# Nanobody edits against a fungal protein

The target was a ribosomal protein/NADH dehydrogenase domain-containing protein from Agaricomycetes, possibly a single domain of it.

Target sequence: MSSFAKALSPAVREIRILCCQTGHASAGARQFITTHYPTLKQHNPDLPILIRQAKGTPARIFARFERGQEKHIEVEGLSASDVGSKLAQLLNFS

Starting nanobody (VHH): EVQLVESGGGLVQAGGSLRLFCAASGFTFGIARMAWLRQAPGKRREWVAYIIIGQSPKYADSVRDRFTISRDNAKNTVSLQMNSLKPEDTAIYFCAAELELDDTRDSFDVDTDHWGQGTQVTVSS

Predicted complex (target, then binder):
């Protein structure tokens, strides 16, 4: 489920990930990125994926969809596995 | 706090080689954009090489095929192997980081907030 080893729906137009530089509550988000960013990019080469580390930023993931729709999830304190599961739900990825 | 500390600079004859090192801390190294910048006397700072997760390294045209950037995520270090050095390569070299990865950009922001104090490279003829 959270392997992201195939292309996402073309309805997904942009993903933005925010996390803290070193804070414990962002550790899962940071580990999720390290593990899965190469695979996400490989299967979705034209999908913008923007990642920002900032001091004190709660971990959050935003997805922009076709027709300007935007949704987000709060991932602060989650494990890397739970970050992946929650993102898959947001993107209707199975 | 973000810290970037360069080492390995020095004086070298034209045609020679030098390897620079940068130790990084205070951020998640593996998901940052890491780069070497340089600034020659009287010139603007320019990026010469950068590397990001999951992509091949990028090089400025002036150094392509002569310089090699690499990183060691276990040690939080980035290095620059500089071969076939020319007097034009004389500059202060800076290790730099962008904590925002924008995978739609094909450049590095030389005005990033995060760069070190630099290490001098001088290439004599």

The target site combined a helical face (Arg30 to Lys41), a strand (Ile49 to Gln53) and loop residues including Gln21 and Pro48. The nanobody's CDR1 loop lay by Gln21 and the helical face, CDR2 further along that face, and CDR3 beside the strand. Numbering is sequential along each chain and follows no antibody scheme.

All structures and outcomes here were computed, not measured. Each round was compared with the best design so far, called the reference.

1. Q55L/E100D, in CDR2 and CDR3, weakened the modelled interaction. Leu55 rested on target Lys41, whereas glutamine had only grazed Tyr37. Asp100 added a salt bridge to target Arg52 and a hydrogen bond to the Gln53 backbone. However, CDR1 lost backbone hydrogen bonds to target Gln21 and Gln53, which may have outweighed these additions.

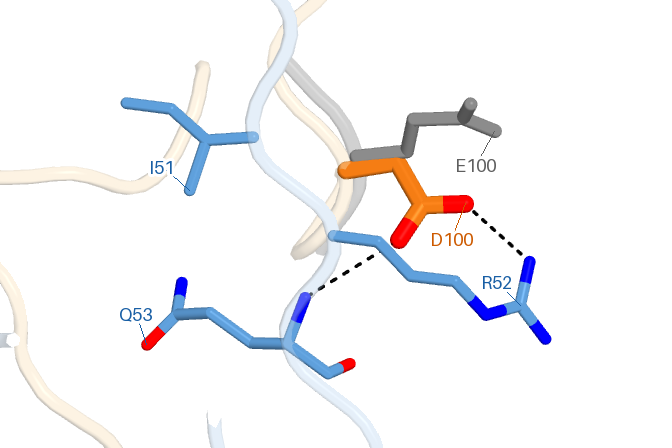
E100D beside target Ile51, Arg52 and Gln53, with the old side chain gray, the new one orange and target residues blue. In every panel, a dashed line is a polar contact in that particular model; the text goes by what most predictions agree on, which may be fewer bonds.

2. G30S, in CDR1, was predicted to boost binding and became the reference. Glycine had made no lasting contact, while serine hydrogen-bonded to target Thr34. A small hydroxyl side chain plausibly suits this polar spot on the helix.

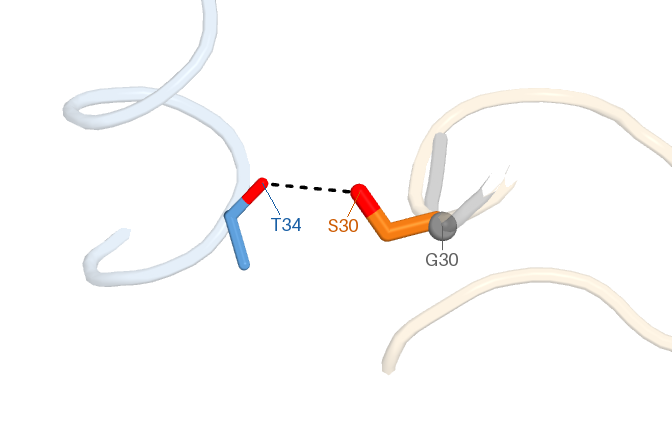
G30S beside target Thr34.

3. V110L, in CDR3, left the prediction about level and was not kept. Neither side chain made steady contact with the target, so the extra carbon probably had nothing to act on.

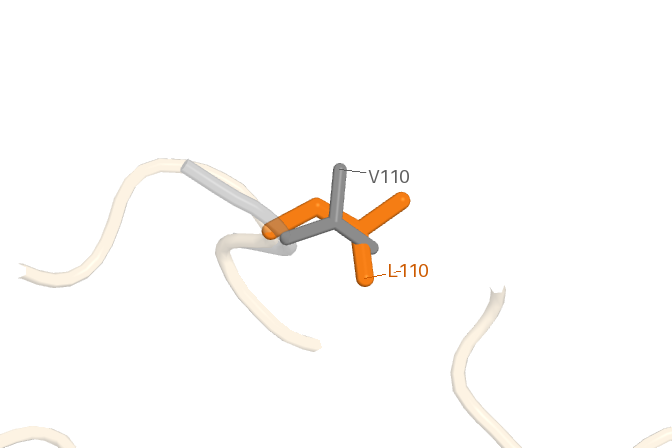
V110L, with no target residue near enough to draw.

4. E100L/L101M, in CDR3, gave a predicted gain and was carried forward. Leu100 lay against target Leu50 as well as Arg52, the glutamate's partner. Met101 kept leucine's packing and backbone hydrogen bond with target Ile51 and also reached Tyr37. Broader nonpolar contact may explain the gain, though neither edit was tested alone.

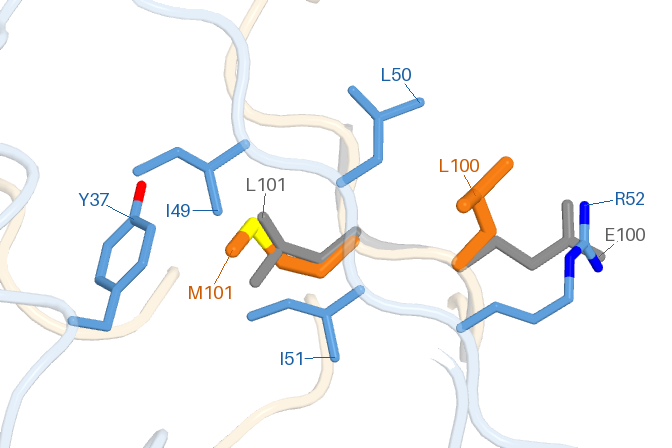
E100L/L101M with target Tyr37, Ile49, Leu50, Ile51 and Arg52.

5. The calculation favored I52F/M101V, which became the new reference. In CDR2, Ile52 had only brushed target Tyr37, but Phe52 settled against both Tyr37 and Ile51. Val101 gave up methionine's packing on those same residues while keeping the backbone bond. The aromatic ring may have taken over this hydrophobic patch, although the credit belongs to the pair.

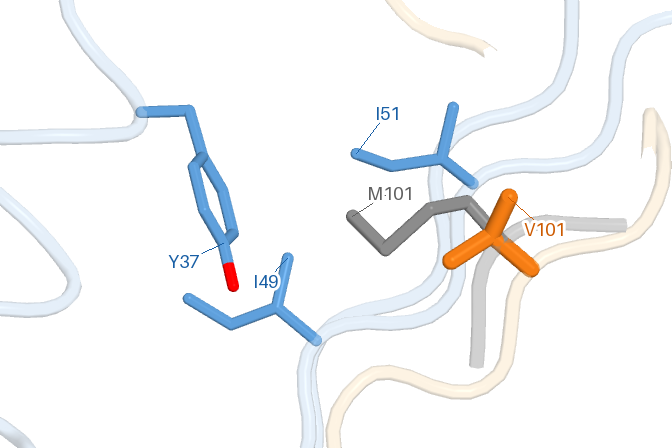
M101V with target Tyr37, Ile49 and Ile51.

6. L100D/V101Y was less likely to bind, by the model. Asp100 added a salt bridge to target Arg52, and Tyr101 retained the backbone bond to target Ile51. These contacts do not explain the loss. As in round 1, a new charge pair did not guarantee a better design.

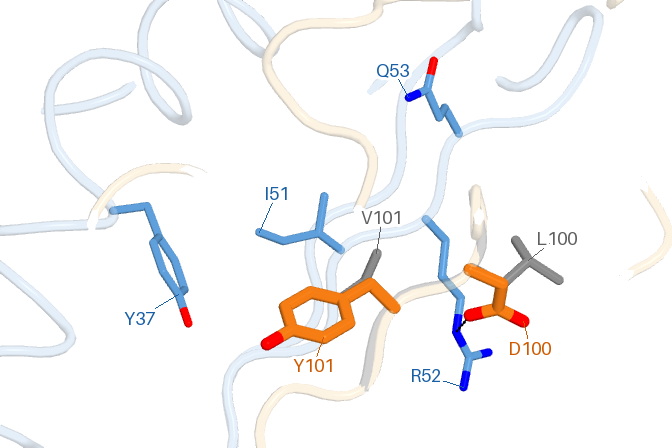
L100D/V101Y with target Tyr37, Ile51, Arg52 and Gln53.

7. A32Y, in CDR1, brought a large predicted loss. Tyrosine pressed against target Gln53, which alanine had scarcely reached, but binder Gly26, Phe27 and Thr28 each lost a contact with target Gln21. The bulky ring probably displaced the neighboring stretch of the loop.

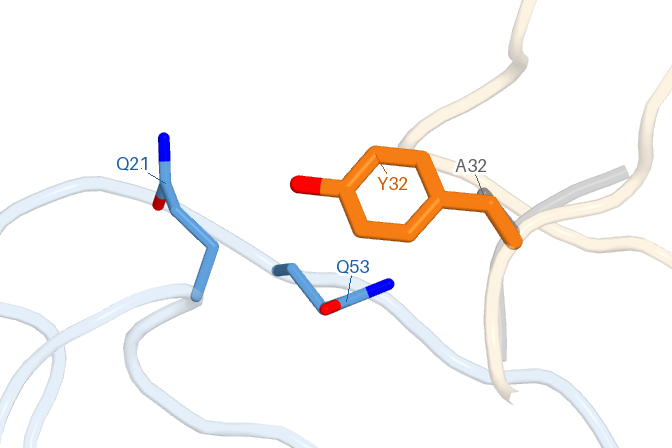
A32Y with target Gln21 and Gln53.

8. Q55I/D103V was predicted to diminish binding. In CDR3, Asp103 had formed a salt bridge with target Lys41 and hydrogen bonds with Tyr37 and the Ile49 backbone, whereas valine merely leaned on Lys41. Ile55 lost the hydrogen bond that Gln55 made to target Tyr37 in this reference. Either polar loss could have contributed.

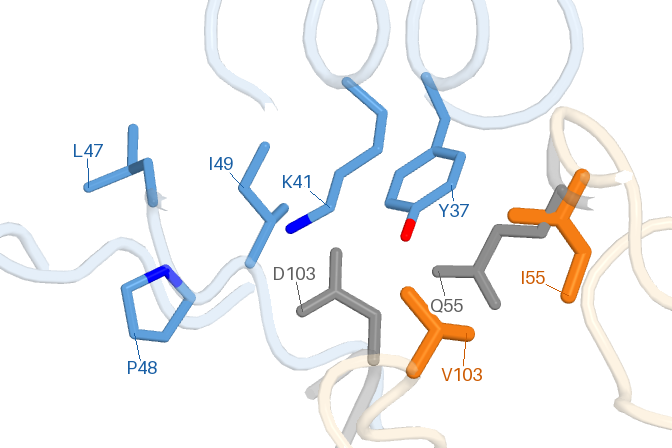
Q55I/D103V with target Tyr37, Lys41, Leu47, Pro48 and Ile49.

9. With D103L alone, the modelled interaction became much weaker. Leucine still touched target Tyr37, but the salt bridge and hydrogen bonds of Asp103 vanished, as did the bond from binder Gln55 to Tyr37. Leucine is branched much like aspartate, which suggests that the carboxylate mattered more than the shape.

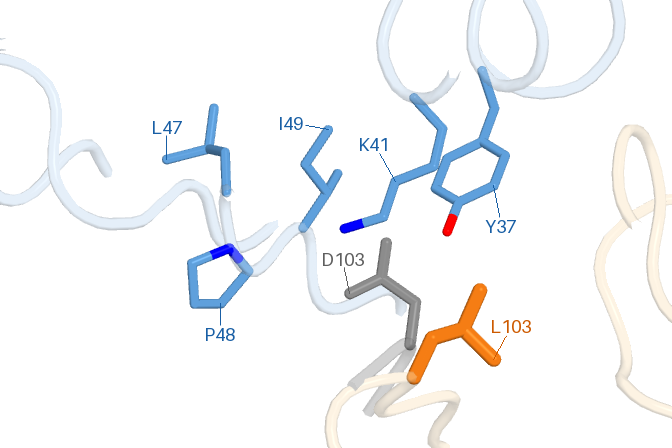
D103L with target Tyr37, Lys41, Leu47, Pro48 and Ile49.

10. I31W/D102F was strongly disfavored by the calculation. In CDR1, Ile31 had nestled among target Arg30, Ile33, Ile51 and Gln53. Tryptophan added target Cys19, Ala29 and a hydrogen bond to the Arg30 backbone but left Gln53, and binder Ile53 slipped off target Pro38. Phe102, like aspartate, lay on target Leu50. The rings may have been too bulky to seat well, despite the new contacts.

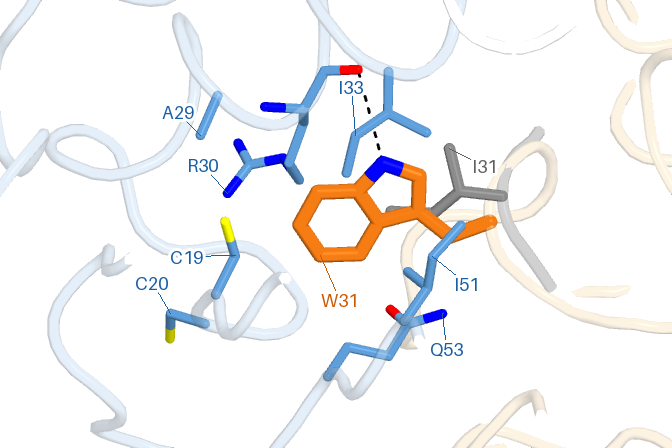
I31W with target Cys19, Cys20, Ala29, Arg30, Ile33, Ile51 and Gln53.

11. F52P/D103I produced a large predicted loss. Proline abandoned the patch that Phe52 had covered on target Tyr37 and Ile51. Ile103 touched both and kept a backbone bond to target Ile49, but could not form the salt bridge to Lys41. Binder Ile53 also lost target Thr34 and Pro38, so the damage probably involved both CDR2 and CDR3.

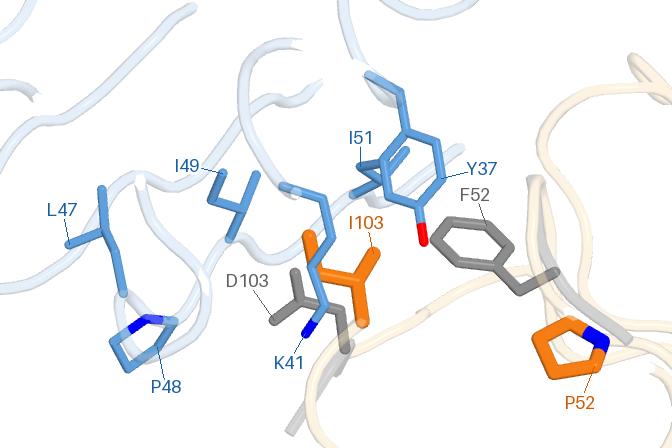
F52P/D103I with target Tyr37, Lys41, Leu47, Pro48, Ile49 and Ile51.

12. By the model, G54N/D103G was far less likely to bind. Asn54 in CDR2 made fuller contact with target Pro38 than glycine had, while Gly103 only skimmed target Tyr37 and Ile49. A little extra packing apparently could not replace the polar network of aspartate, and glycine may also have loosened CDR3.

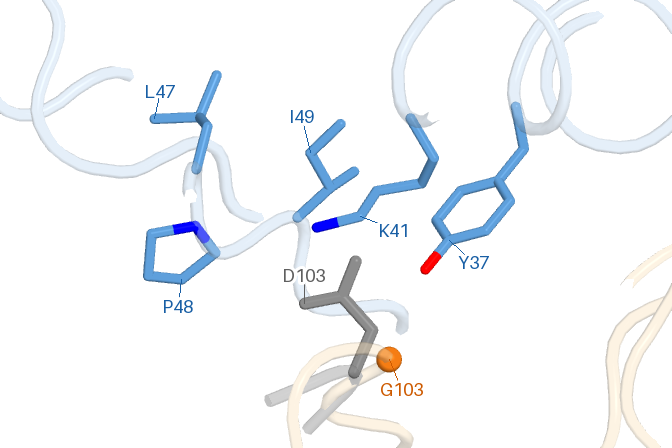
D103G with target Tyr37, Lys41, Leu47, Pro48 and Ile49.

13. I31Y/D103Y was predicted to diminish binding sharply. The nanobody could not be placed reliably, so no new contacts can be described. The edits replaced a compact hydrophobic residue and a charged one with large rings, and their effects cannot be separated.

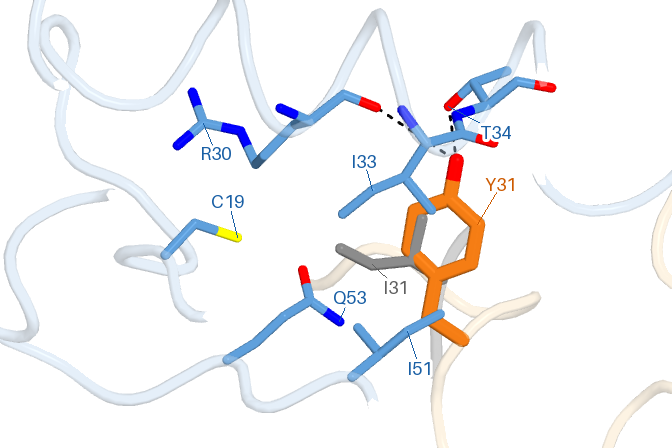
I31Y with target Cys19, Arg30, Ile33, Thr34, Ile51 and Gln53.

14. S30G made no clear difference to the prediction, and Ser30 stayed. Glycine gave up the hydrogen bond to target Thr34 gained in round 2. That bond may have mattered less once the later edits were in place.

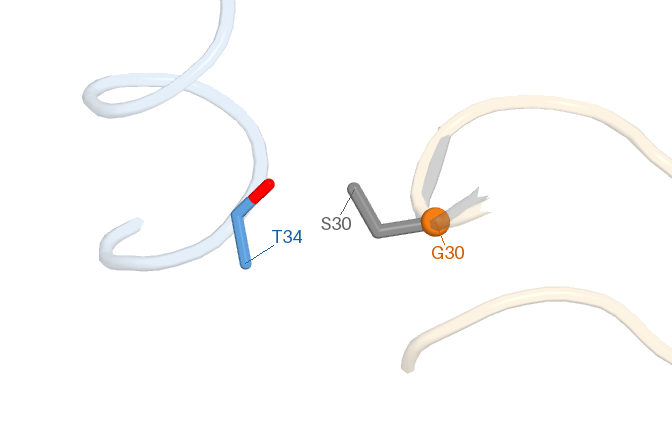
S30G beside target Thr34.

15. I31R greatly weakened the modelled interaction. No trustworthy arrangement of the complex emerged, so the explanation rests on the old contacts. Isoleucine had sat against hydrophobic target Ile33 and Ile51, next to Arg30, a setting likely to reject a long, positively charged side chain.

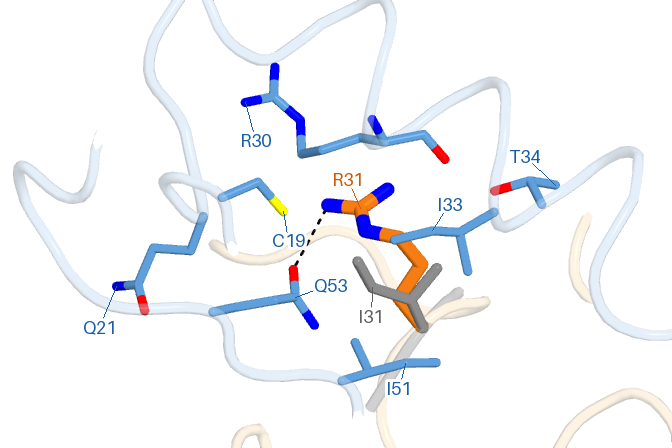
I31R with target Cys19, Gln21, Arg30, Ile33, Thr34, Ile51 and Gln53.

16. The calculation strongly disfavored A32V/I53V. In CDR2, the shorter Val53 kept target Tyr37 but no longer reached Thr34 or Pro38. Val32, like alanine, hardly met target Gln53, yet CDR1 lost contacts with target Gln21, echoing round 7. Even small size changes seemed costly, though the share of each edit is unknown.

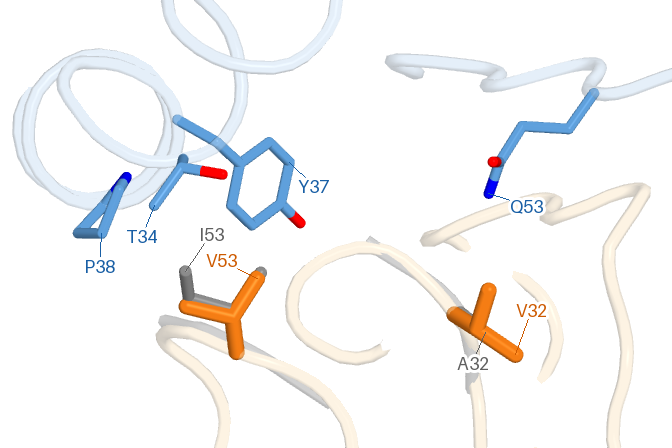
A32V/I53V with target Thr34, Tyr37, Pro38 and Gln53.

17. T28P/D102F led to a large predicted loss. In CDR1, Thr28 had hydrogen-bonded to target Gln21, Arg30 and Gln53. Proline, lacking both a hydroxyl and a backbone NH, only rested against them. Phe102 stayed on target Leu50. The missing bonds are a plausible cause, but D102F, also present in round 10, was never tested alone.

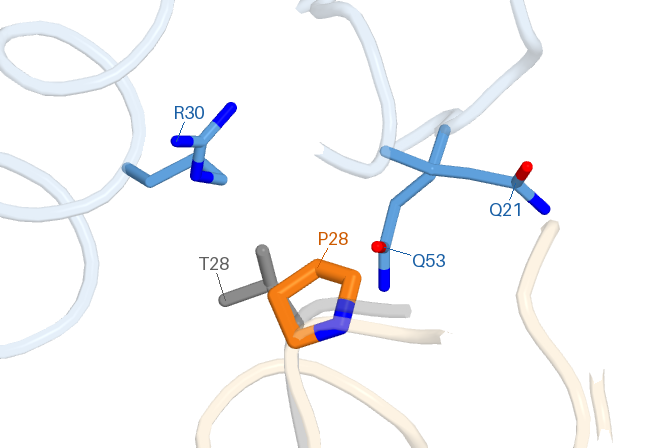
T28P with target Gln21, Arg30 and Gln53.

18. S30G/V101Y left the design much less likely to bind, by the model. Gly30 lost the bond to target Thr34. Tyr101 kept its backbone bond and packed against target Ile51, while binder Ile31 lost its own contact there. Since S30G alone had been neutral, the tyrosine or the combination was probably responsible, perhaps through crowding.

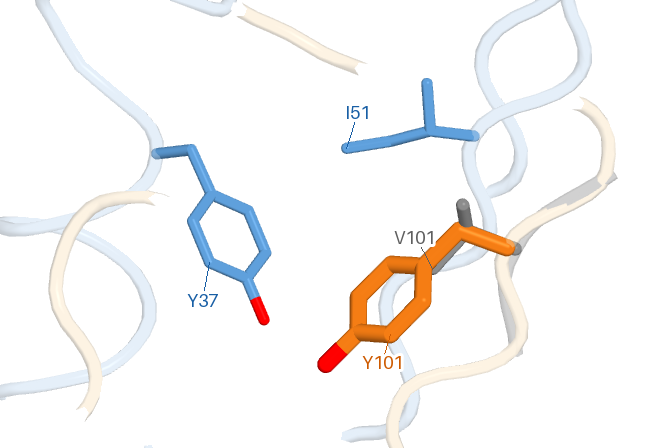
V101Y with target Tyr37 and Ile51.

The best design was the reference from round 5, carrying G30S/I52F/E100L/L101V relative to the start. The calculation favored it over the starting nanobody by a wide margin, and its interface was predicted with confidence.

Final nanobody: EVQLVESGGGLVQAGGSLRLFCAASGFTFSIARMAWLRQAPGKRREWVAYIFIGQSPKYADSVRDRFTISRDNAKNTVSLQMNSLKPEDTAIYFCAAELLVDDTRDSFDVDTDHWGQGTQVTVSS

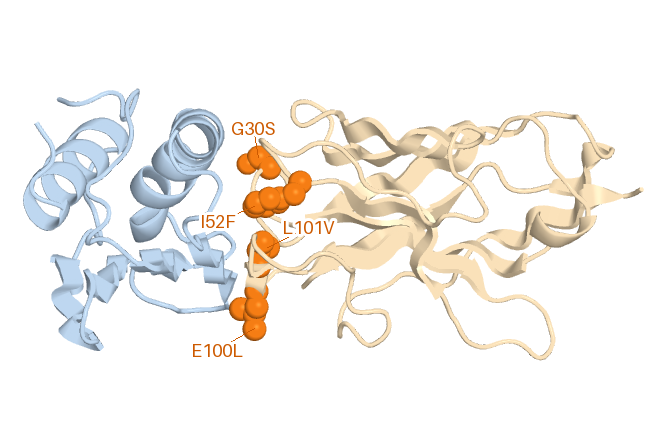
The final complex, with the target pale blue, the binder pale orange and side chains that differ from the start as orange spheres.

For this target, the predictions favor a CDR3 that pairs with the target strand through the backbone of binder positions 99, 101 and 103. They favor aspartate at 103, where it joins target Tyr37, Lys41 and Ile49, and every variant that replaced it fared worse. Leu100 and Val101 arrived in favored pairs of edits, whereas designs with Asp100 or Tyr101 were disfavored.

In CDR2, the predictions favor hydrophobic cover around target Tyr37, supplied by aromatic Phe52 and branched Ile53, with polar Gln55 alongside. In CDR1, they favor hydrogen-bonding Thr28, compact nonpolar Ile31 and small Ala32, while the benefit of Ser30 depended on context. They argue against bulk or positive charge at binder position 31, larger side chains at 32, and trading established hydrogen bonds for nonpolar contact.